# Nanobody substitutions against a DUF6922 domain-containing protein from Candidatus Roizmanbacteria

Target sequence: MPNSLPLGFQKYFWDTDLKIINPKKNAVYVVERLLEWGDAKTIHWLENAYGRTYLKKIIIKTRRLSPKSANFYAHFYLINPKRILCLQKGFPQKQRTIWNRWVN

Starting nanobody, numbered sequentially along the chain: QVKLEESGGGSVQAGGSLRLSCAASGHTSSNTLMGWFRQVPGKEREGVARIWRSSGSTWYADSVRDRFTISQDNAKNTVYLQMNSLKLEDTAIYYCTLLKLKRPNFGFEPPVWGQGTQVTVSS

This is the structural model for those sequences.
Amino acid sequence: MPNSLPLGFQKYFWDTDLKIINPKKNAVYVVERLLEWGDAKTIHWLENAYGRTYLKKIIIKTRRLSPKSANFYAHFYLINPKRILCLQKGFPQKQRTIWNRWVN
Amino acid sequence: QVKLEESGGGSVQAGGSLRLSCAASGHTSSNTLMGWFRQVPGKEREGVARIWRSSGSTWYADSVRDRFTISQDNAKNTVYLQMNSLKLEDTAIYYCTLLKLKRPNFGFEPPVWGQGTQVTVSS
């Protein structure tokens, strides 16, 4: 487990100083942000830091992934989409992030 | 690499109008959203309005619909937010925001944010 985020990840955390983010203590926040906004290199970093089992848990339970991102990870990790909260029919639009309405 | 420069903020009485501008510099493409979020201290940023550069398609938050109008000048890489009938609750820091579609997964690259411009509406 790394003690800090790579310096190049600051762009993914526009609302917080990277130096105060603890990858262990703030794991859910870090994983959710990087899964939604990161790229392939970032996904590799997440797998090395947290492991695939933990990432799959977050993907299934999170309320903060867009449908496009959640679908991507369902295919990428072979997760049954019916298990993913953000992909379930009836998932309330007002529970989605501030980005959901702005980008749609 | 893309930078956003905002202008047009200030103070105005309720019922008044302001026009915000946001100029993008650096390399941009037609697969780009531009617009505004706003933030009251102690609260999360809230989307206000945005426009797709390619199609001109717009979106507005319910709280500003019919009072605010977003538009663009493609030649200047600039978007404008015309804010009419301003209310006390419109007081906030307004951040110009740019999202670019990323490859290959059709998500977005991380947002680019302007420095923020204060809008203050007084009674």

All structures and effects described here were computed, not measured, and may not reflect real binding.

## Round 1: p.Trp52Arg

Introducing p.Trp52Arg into the binder was predicted to improve binding. In CDR2, Trp52 had only grazed target Val103, whereas the long, polar arginine hydrogen-bonded to the backbone of Asn104, the target's last residue. Binder Phe108 also gained contact with target Trp37, while binder Lys102 lost its bond to the backbone of target Gly38. The substitution was kept.

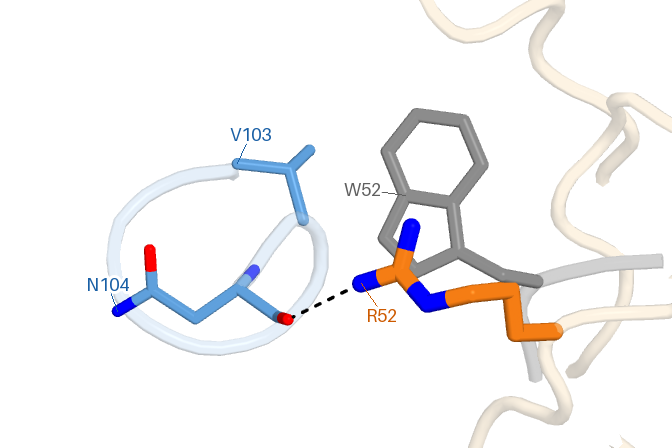
p.Trp52Arg beside target Val103 and Asn104, with the old side chain gray, the new one orange and target residues blue. The close-ups each come from a single predicted structure, whose polar contacts are dashed; only those that persist from model to model count as bonds in the text.

## Round 2: p.Phe106Asn

The thing to know about p.Phe106Asn was that it left the modelled interaction about the same. The CDR3 phenylalanine had rested against target Asp39 and Phe72; asparagine instead met Lys68 and made a backbone hydrogen bond with it. Binder Arg52 gained a bond to the target's Val103 backbone, and Phe108 left target Trp37. Gains and losses may have cancelled, and the substitution was not adopted.

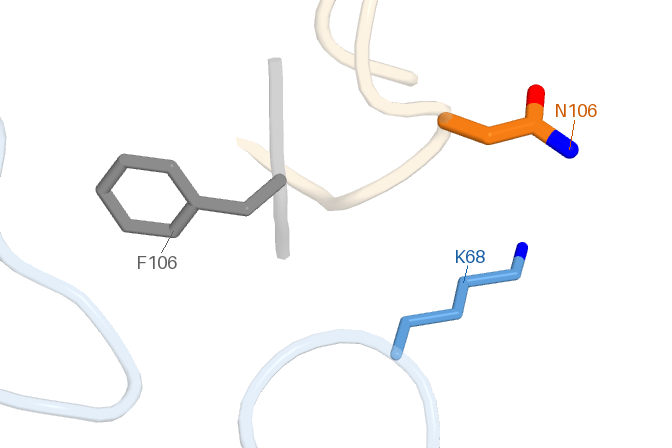
p.Phe106Asn near target Lys68, with the old binder laid onto the new pose.

## Round 3: p.Phe106Gly

Predicted binding after p.Phe106Gly was essentially unchanged. Glycine gave up the ring's contacts and just brushed target Lys68, with the same shifts at binder Arg52 and Phe108 as in round 2. The ring therefore seemed dispensable, but the best design so far still carried only p.Trp52Arg.

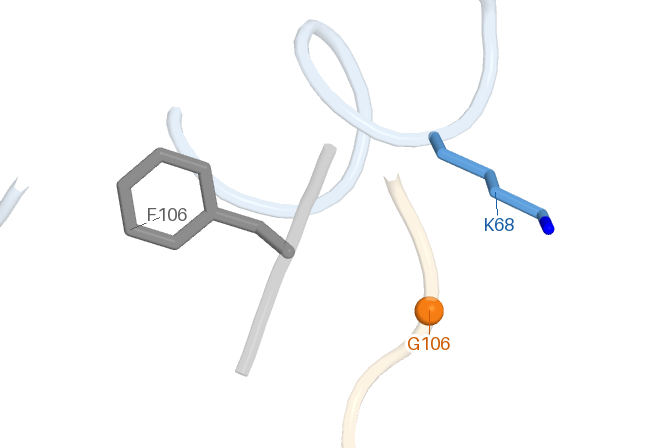
p.Phe106Gly near target Lys68, with the old binder laid onto the new pose.

## Round 4: p.Gly107Phe

By the model's reckoning, the p.Gly107Phe variant was a stronger binder than the best design so far. Gly107 in CDR3 had hardly reached target Lys68, but phenylalanine lay against Lys68, Ser69 and Phe72, probably burying a helical surface that glycine could not cover. Binder Arg52 bonded to the target's Val103 backbone, Phe108 left target Trp37, and Phe106 no longer had a steady contact. The substitution was carried forward.

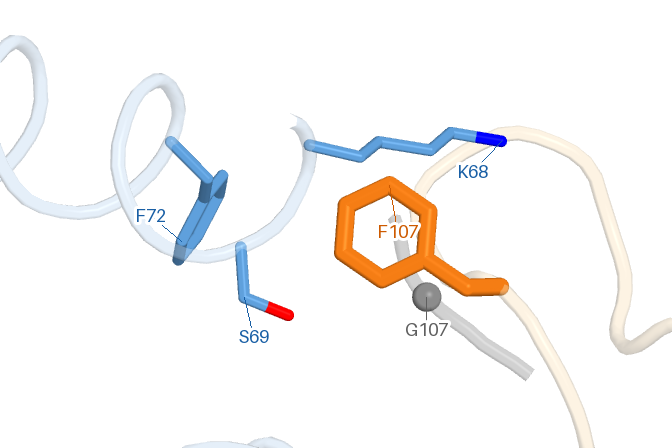
p.Gly107Phe with target Lys68, Ser69 and Phe72.

## Round 5: p.Arg52Ile + p.Phe107Tyr

With p.Arg52Ile + p.Phe107Tyr introduced, binding was expected to weaken greatly. The variant could not be placed reliably on the target. Isoleucine cannot make arginine's side-chain hydrogen bonds, and tyrosine added a polar group to the ring at 107, but this round could not separate their effects. The pair was dropped.

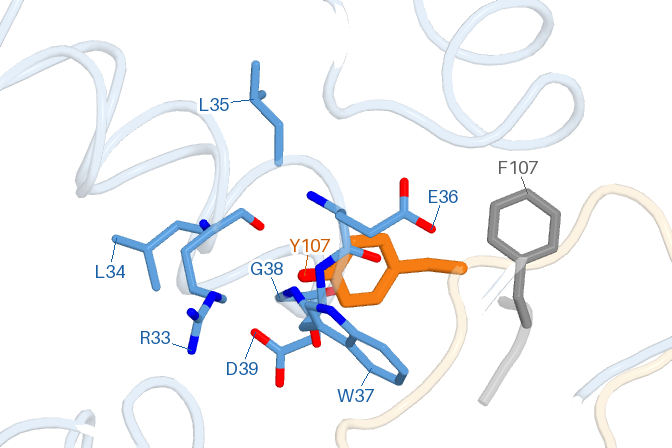
p.Phe107Tyr near target Arg33 through Asp39, with the variant laid onto the earlier design's pose.

## Round 6: p.Phe107Tyr

On its own, p.Phe107Tyr weakened the predicted interaction and was not kept. Tyrosine still touched target Ser69 and Phe72 but lost Lys68, and the salt bridge from binder Glu44 to target Arg64 disappeared. The hydroxyl may have displaced the ring. Because the loss was smaller than in round 5, p.Arg52Ile had probably added to that decline.

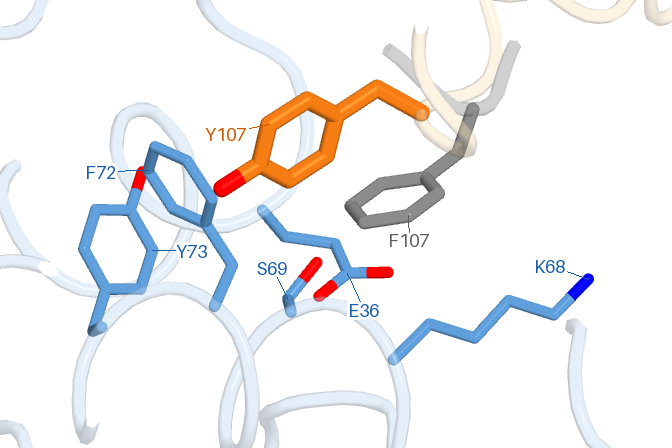
p.Phe107Tyr with target Glu36, Lys68, Ser69, Phe72 and Tyr73.

## Round 7: p.Leu33Arg + p.Gly35Leu

Modelled binding after p.Leu33Arg + p.Gly35Leu was much weaker, and neither CDR1 substitution was retained. Leu33 had nestled against target Trp102 and Val103; arginine traded this for a hydrogen bond to the Trp102 backbone. Leu35 pressed on Trp102, which glycine had only skimmed. Framework Trp36 and Ala49 lost their backbone bonds to that tryptophan, and Glu44 lost contact with target Ile98. Together, the larger side chains may have crowded Trp102 out of position.

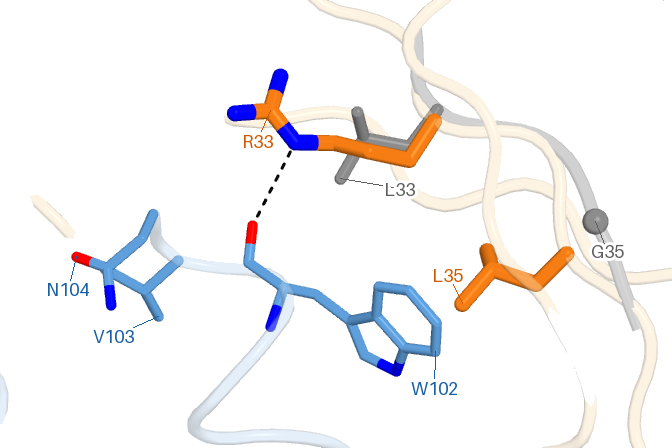
p.Leu33Arg + p.Gly35Leu with target Trp102, Val103 and Asn104.

## Round 8: p.Thr97Ser + p.Phe106Tyr

The model rated the p.Thr97Ser + p.Phe106Tyr variant a weaker binder than the best design so far. Thr97, at the base of CDR3, had touched target Trp99 and Trp102, while serine, a methyl group smaller, reached only Trp102. Tyr106 gained contact with target Lys68, and Phe108 with target Trp37. The missing methyl was a plausible cause, though it was not isolated, and both substitutions were discarded.

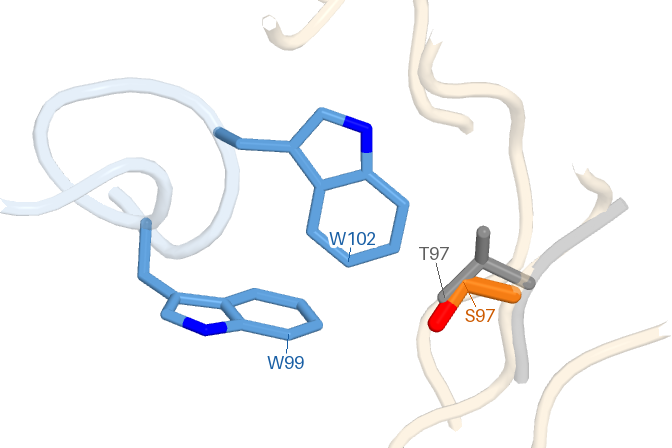
p.Thr97Ser with target Trp99 and Trp102.

## Round 9: p.Phe107Asn + p.Pro111Val

Adding p.Phe107Asn + p.Pro111Val was predicted to weaken binding sharply. No dependable pose emerged. The pair removed both the ring covering target Lys68, Ser69 and Phe72 and the CDR3 proline lodged among target Trp14, Trp37 and Trp99. Either loss could have mattered, and the variant was set aside.

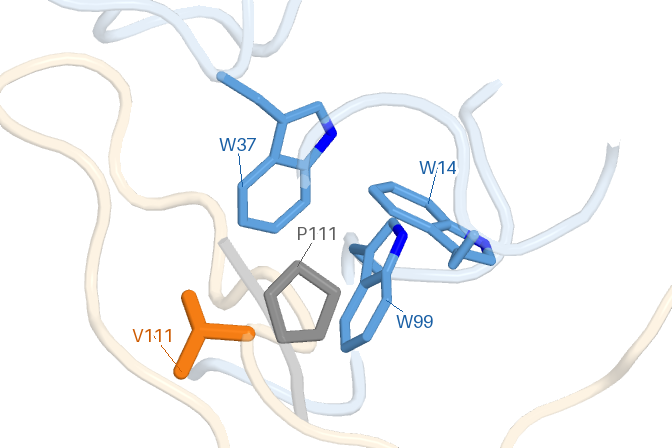
p.Pro111Val near target Trp14, Trp37 and Trp99, with the variant laid onto the earlier design's pose.

## Round 10: p.Leu33Pro

The main point about p.Leu33Pro was that it greatly weakened the computed interaction. Proline kept target Trp102 but lost Val103, and binder Glu44 left target Ile98. Binder Leu99 now touched Val103, Phe107 reached target Tyr73, and a like-charge approach between binder Arg65 and target Arg101 went away, but these did not compensate. Proline's shorter reach or constrained backbone may have been responsible. Leu33 stayed.

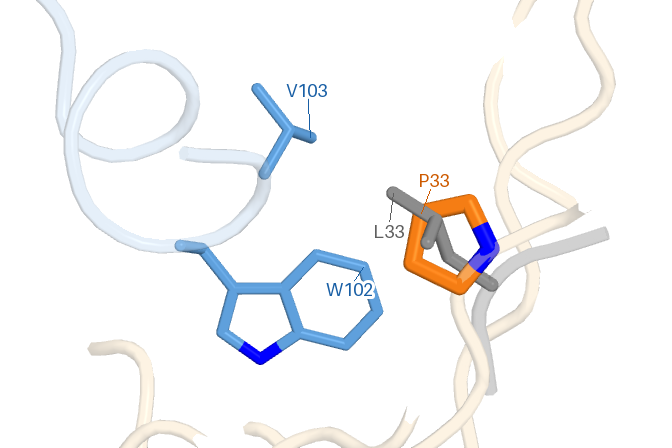
p.Leu33Pro with target Trp102 and Val103.

## Round 11: p.Phe107Trp

Expected binding after p.Phe107Trp was weaker. The indole held on to target Phe72 and reached Ile43, but gave up Lys68 and Ser69. As with tyrosine, a larger aromatic side chain appeared to fit this helix less well, so Phe107 remained.

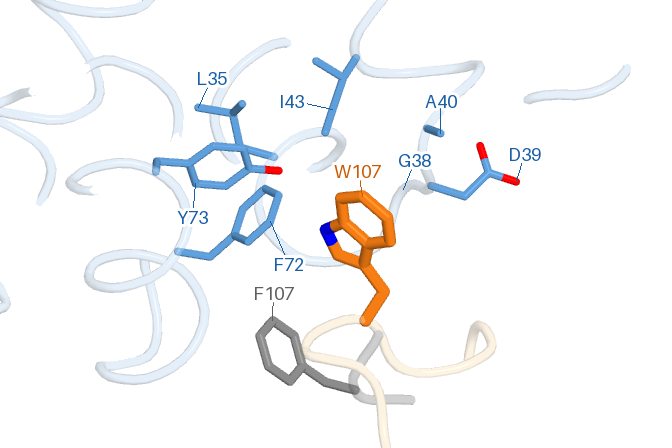
p.Phe107Trp with target Leu35, Gly38, Asp39, Ala40, Ile43, Phe72 and Tyr73.

## Round 12: p.Thr97Pro

According to the model, the p.Thr97Pro variant bound less well than the best design so far and was not kept. Proline touched target Trp99 and Trp102 as threonine had, and Phe108 gained target Trp37, so the contacts did not explain the result. Proline lacks a backbone NH and may have disturbed the strand leading into CDR3.

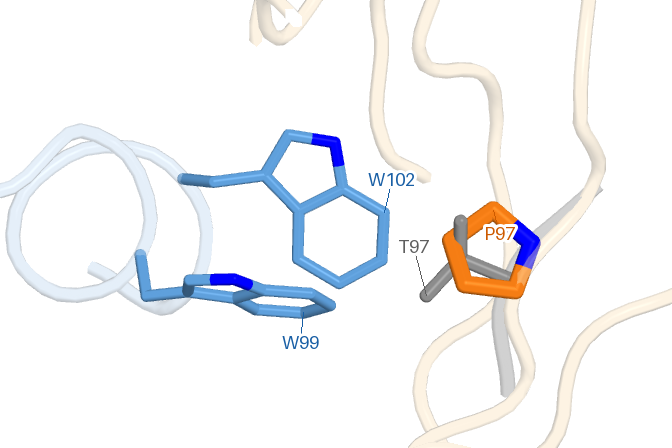
p.Thr97Pro with target Trp99 and Trp102.

## Round 13: p.Phe106Tyr + p.Pro111Val

When p.Phe106Tyr + p.Pro111Val was introduced, predicted binding fell steeply. The complex had no trustworthy arrangement, and the pair was dropped. Phe106 had lacked a steady partner, whereas Pro111 had sat against target Trp14, Trp37 and Trp99. With round 9, this cast suspicion on Val111, although it was never tested alone.

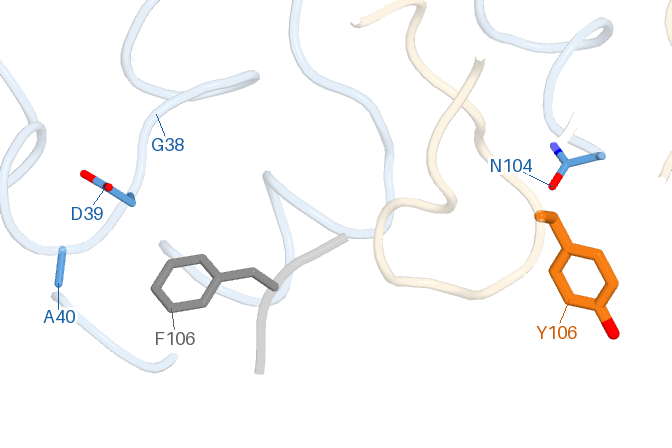
p.Phe106Tyr near target Gly38, Asp39, Ala40 and Asn104, with the variant laid onto the earlier design's pose.

## Round 14: p.Ser55Asp + p.Phe106Asn

What mattered about p.Ser55Asp + p.Phe106Asn was that it strengthened the predicted interaction. Position 55 in CDR2 had no steady target contact before or after, while Asn106 replaced an unengaged ring and made a backbone hydrogen bond with target Lys68. Binder Arg52 lost its bond to target Val103, and Pro110 its contact with target Lys11. Asn106 had been neutral in round 2, so the gain could have come from its new neighbor Phe107, from added negative charge toward a basic target, or both. The pair was carried forward.

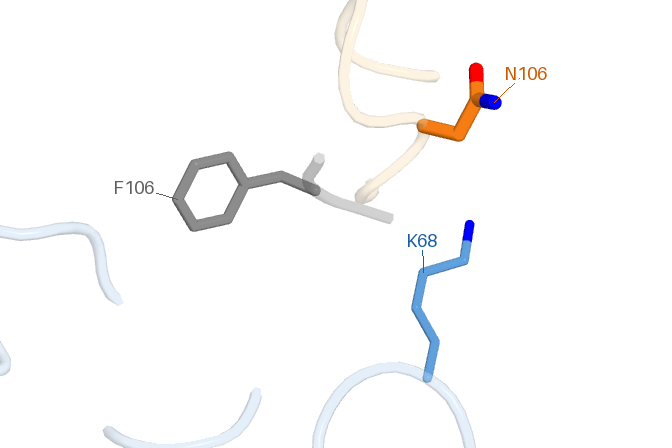
p.Phe106Asn near target Lys68, with the old binder laid onto the new pose.

## Round 15: p.Thr28Ile + p.Leu33Pro

Computed binding after p.Thr28Ile + p.Leu33Pro was far weaker, and the pair was discarded. Neither residue at CDR1 position 28 engaged the target steadily. Pro33 again lost target Val103, framework Trp36 and Ala49 lost their bonds to target Trp102, and Glu44 left target Ile98. New contacts from binder Arg52 and Leu99 to Val103, and from Pro110 to target Lys11, did not make up for this. Round 10 suggested that proline alone could account for the decline.

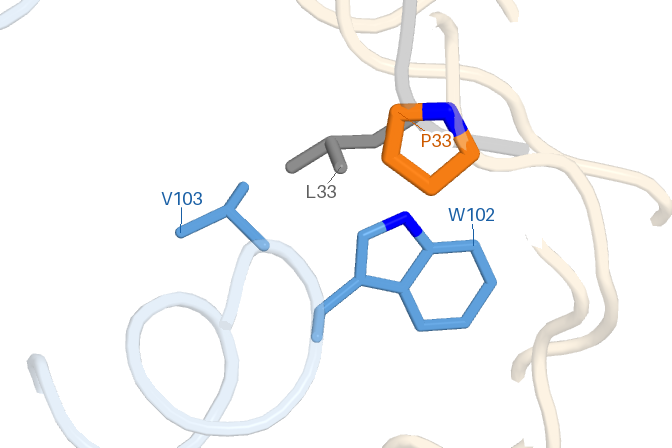
p.Leu33Pro with target Trp102 and Val103.

## Round 16: p.Leu99Tyr + p.Pro110Phe

In the model's estimate, the p.Leu99Tyr + p.Pro110Phe variant was a much weaker binder than the best design so far. Its position on the target was uncertain. In CDR3, Leu99 had fitted among target Trp37, Trp99 and Trp102, and Pro110 against Tyr12. The aromatic replacements may have been too bulky or changed the loop's shape. Neither was kept.

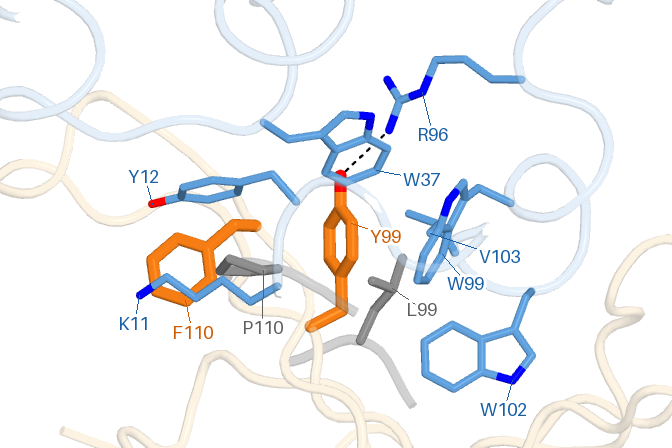
p.Leu99Tyr + p.Pro110Phe with target Lys11, Tyr12, Trp37, Arg96, Trp99, Trp102 and Val103.

## Round 17: p.Leu99Met + p.Pro111Glu

Putting p.Leu99Met + p.Pro111Glu into the binder was expected to weaken binding severely. Again there was no convincing pose, and the pair was dropped. Both original residues had lain against target Trp37 and Trp99. Methionine stayed hydrophobic, so a charged glutamate in this aromatic patch seemed the likelier problem, though neither substitution was isolated.

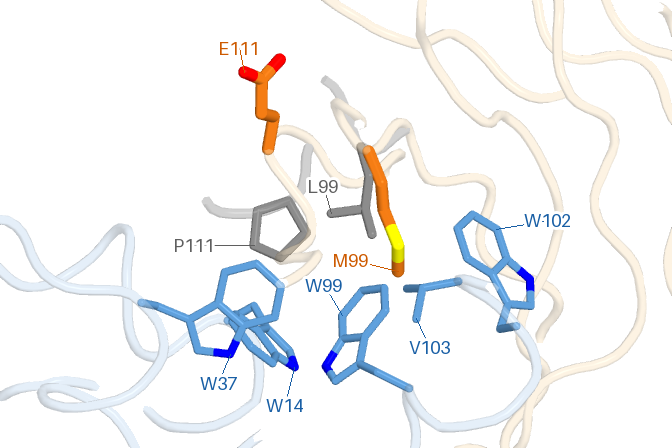
p.Leu99Met + p.Pro111Glu near target Trp14, Trp37, Trp99, Trp102 and Val103, with the variant laid onto the earlier design's pose.

## Round 18: p.Leu33Gly

The upshot of p.Leu33Gly was a far weaker modelled interaction. Glycine removed the side chain that had covered target Trp102 and Val103, and the binder had no reliable placement. Like the other variants at 33, this suggested a need for leucine's nonpolar bulk, and Leu33 stayed.

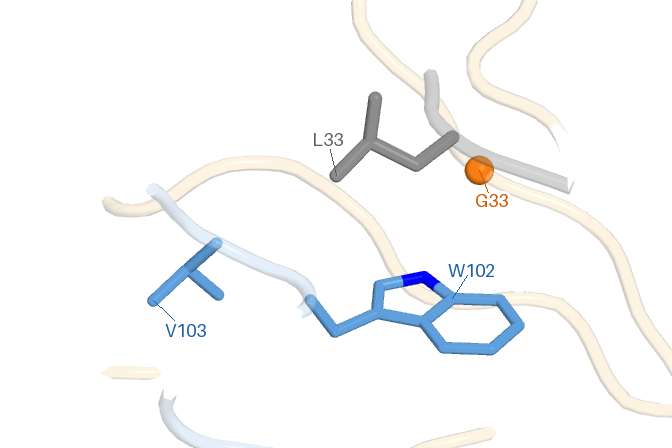
p.Leu33Gly with target Trp102 and Val103.

## Final design: p.Trp52Arg + p.Ser55Asp + p.Phe106Asn + p.Gly107Phe

The best design overall came from round 14. It had a confidently modelled interface and was predicted to bind far better than the starting nanobody.

Final sequence: QVKLEESGGGSVQAGGSLRLSCAASGHTSSNTLMGWFRQVPGKEREGVARIRRSDGSTWYADSVRDRFTISQDNAKNTVYLQMNSLKLEDTAIYYCTLLKLKRPNNFFEPPVWGQGTQVTVSS

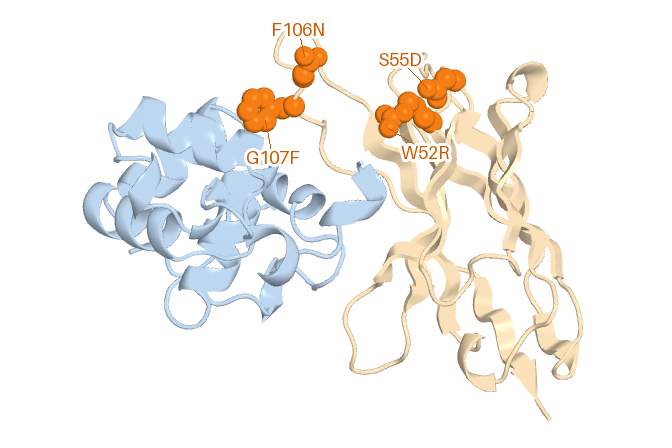
The whole final complex, with the target pale blue, the binder pale orange and side chains differing from the start as orange spheres.

## What the predictions favored

The predictions favored a close, largely nonpolar fit around the target's tryptophans. Binder Leu33, Phe37, Trp59, Thr97 and Leu99 surrounded target Trp102, which also formed backbone hydrogen bonds with framework Trp36 and Ala49. Binder Pro111 and Trp113 covered target Trp14 and Trp99, with Pro111 also meeting Trp37. The evidence was firmest for keeping leucine at 33, followed by threonine at 97; Leu99, Pro110 and Pro111 were changed only in pairs.

At the edges, the preferred design had Arg50 and Arg52 bonding to the target's C-terminal backbone, Glu44 paired with target Arg64, and Phe107 on the helix bearing target Lys68, Ser69 and Phe72. Position 106 was tolerant, and asparagine there was favored in combination with Asp55 and Phe107.

The predictions argued against proline at 33 or 97, glycine at 33, and tyrosine or tryptophan at 107. Less directly, they disfavored added bulk or charge against the target's tryptophans and any loss of Pro111.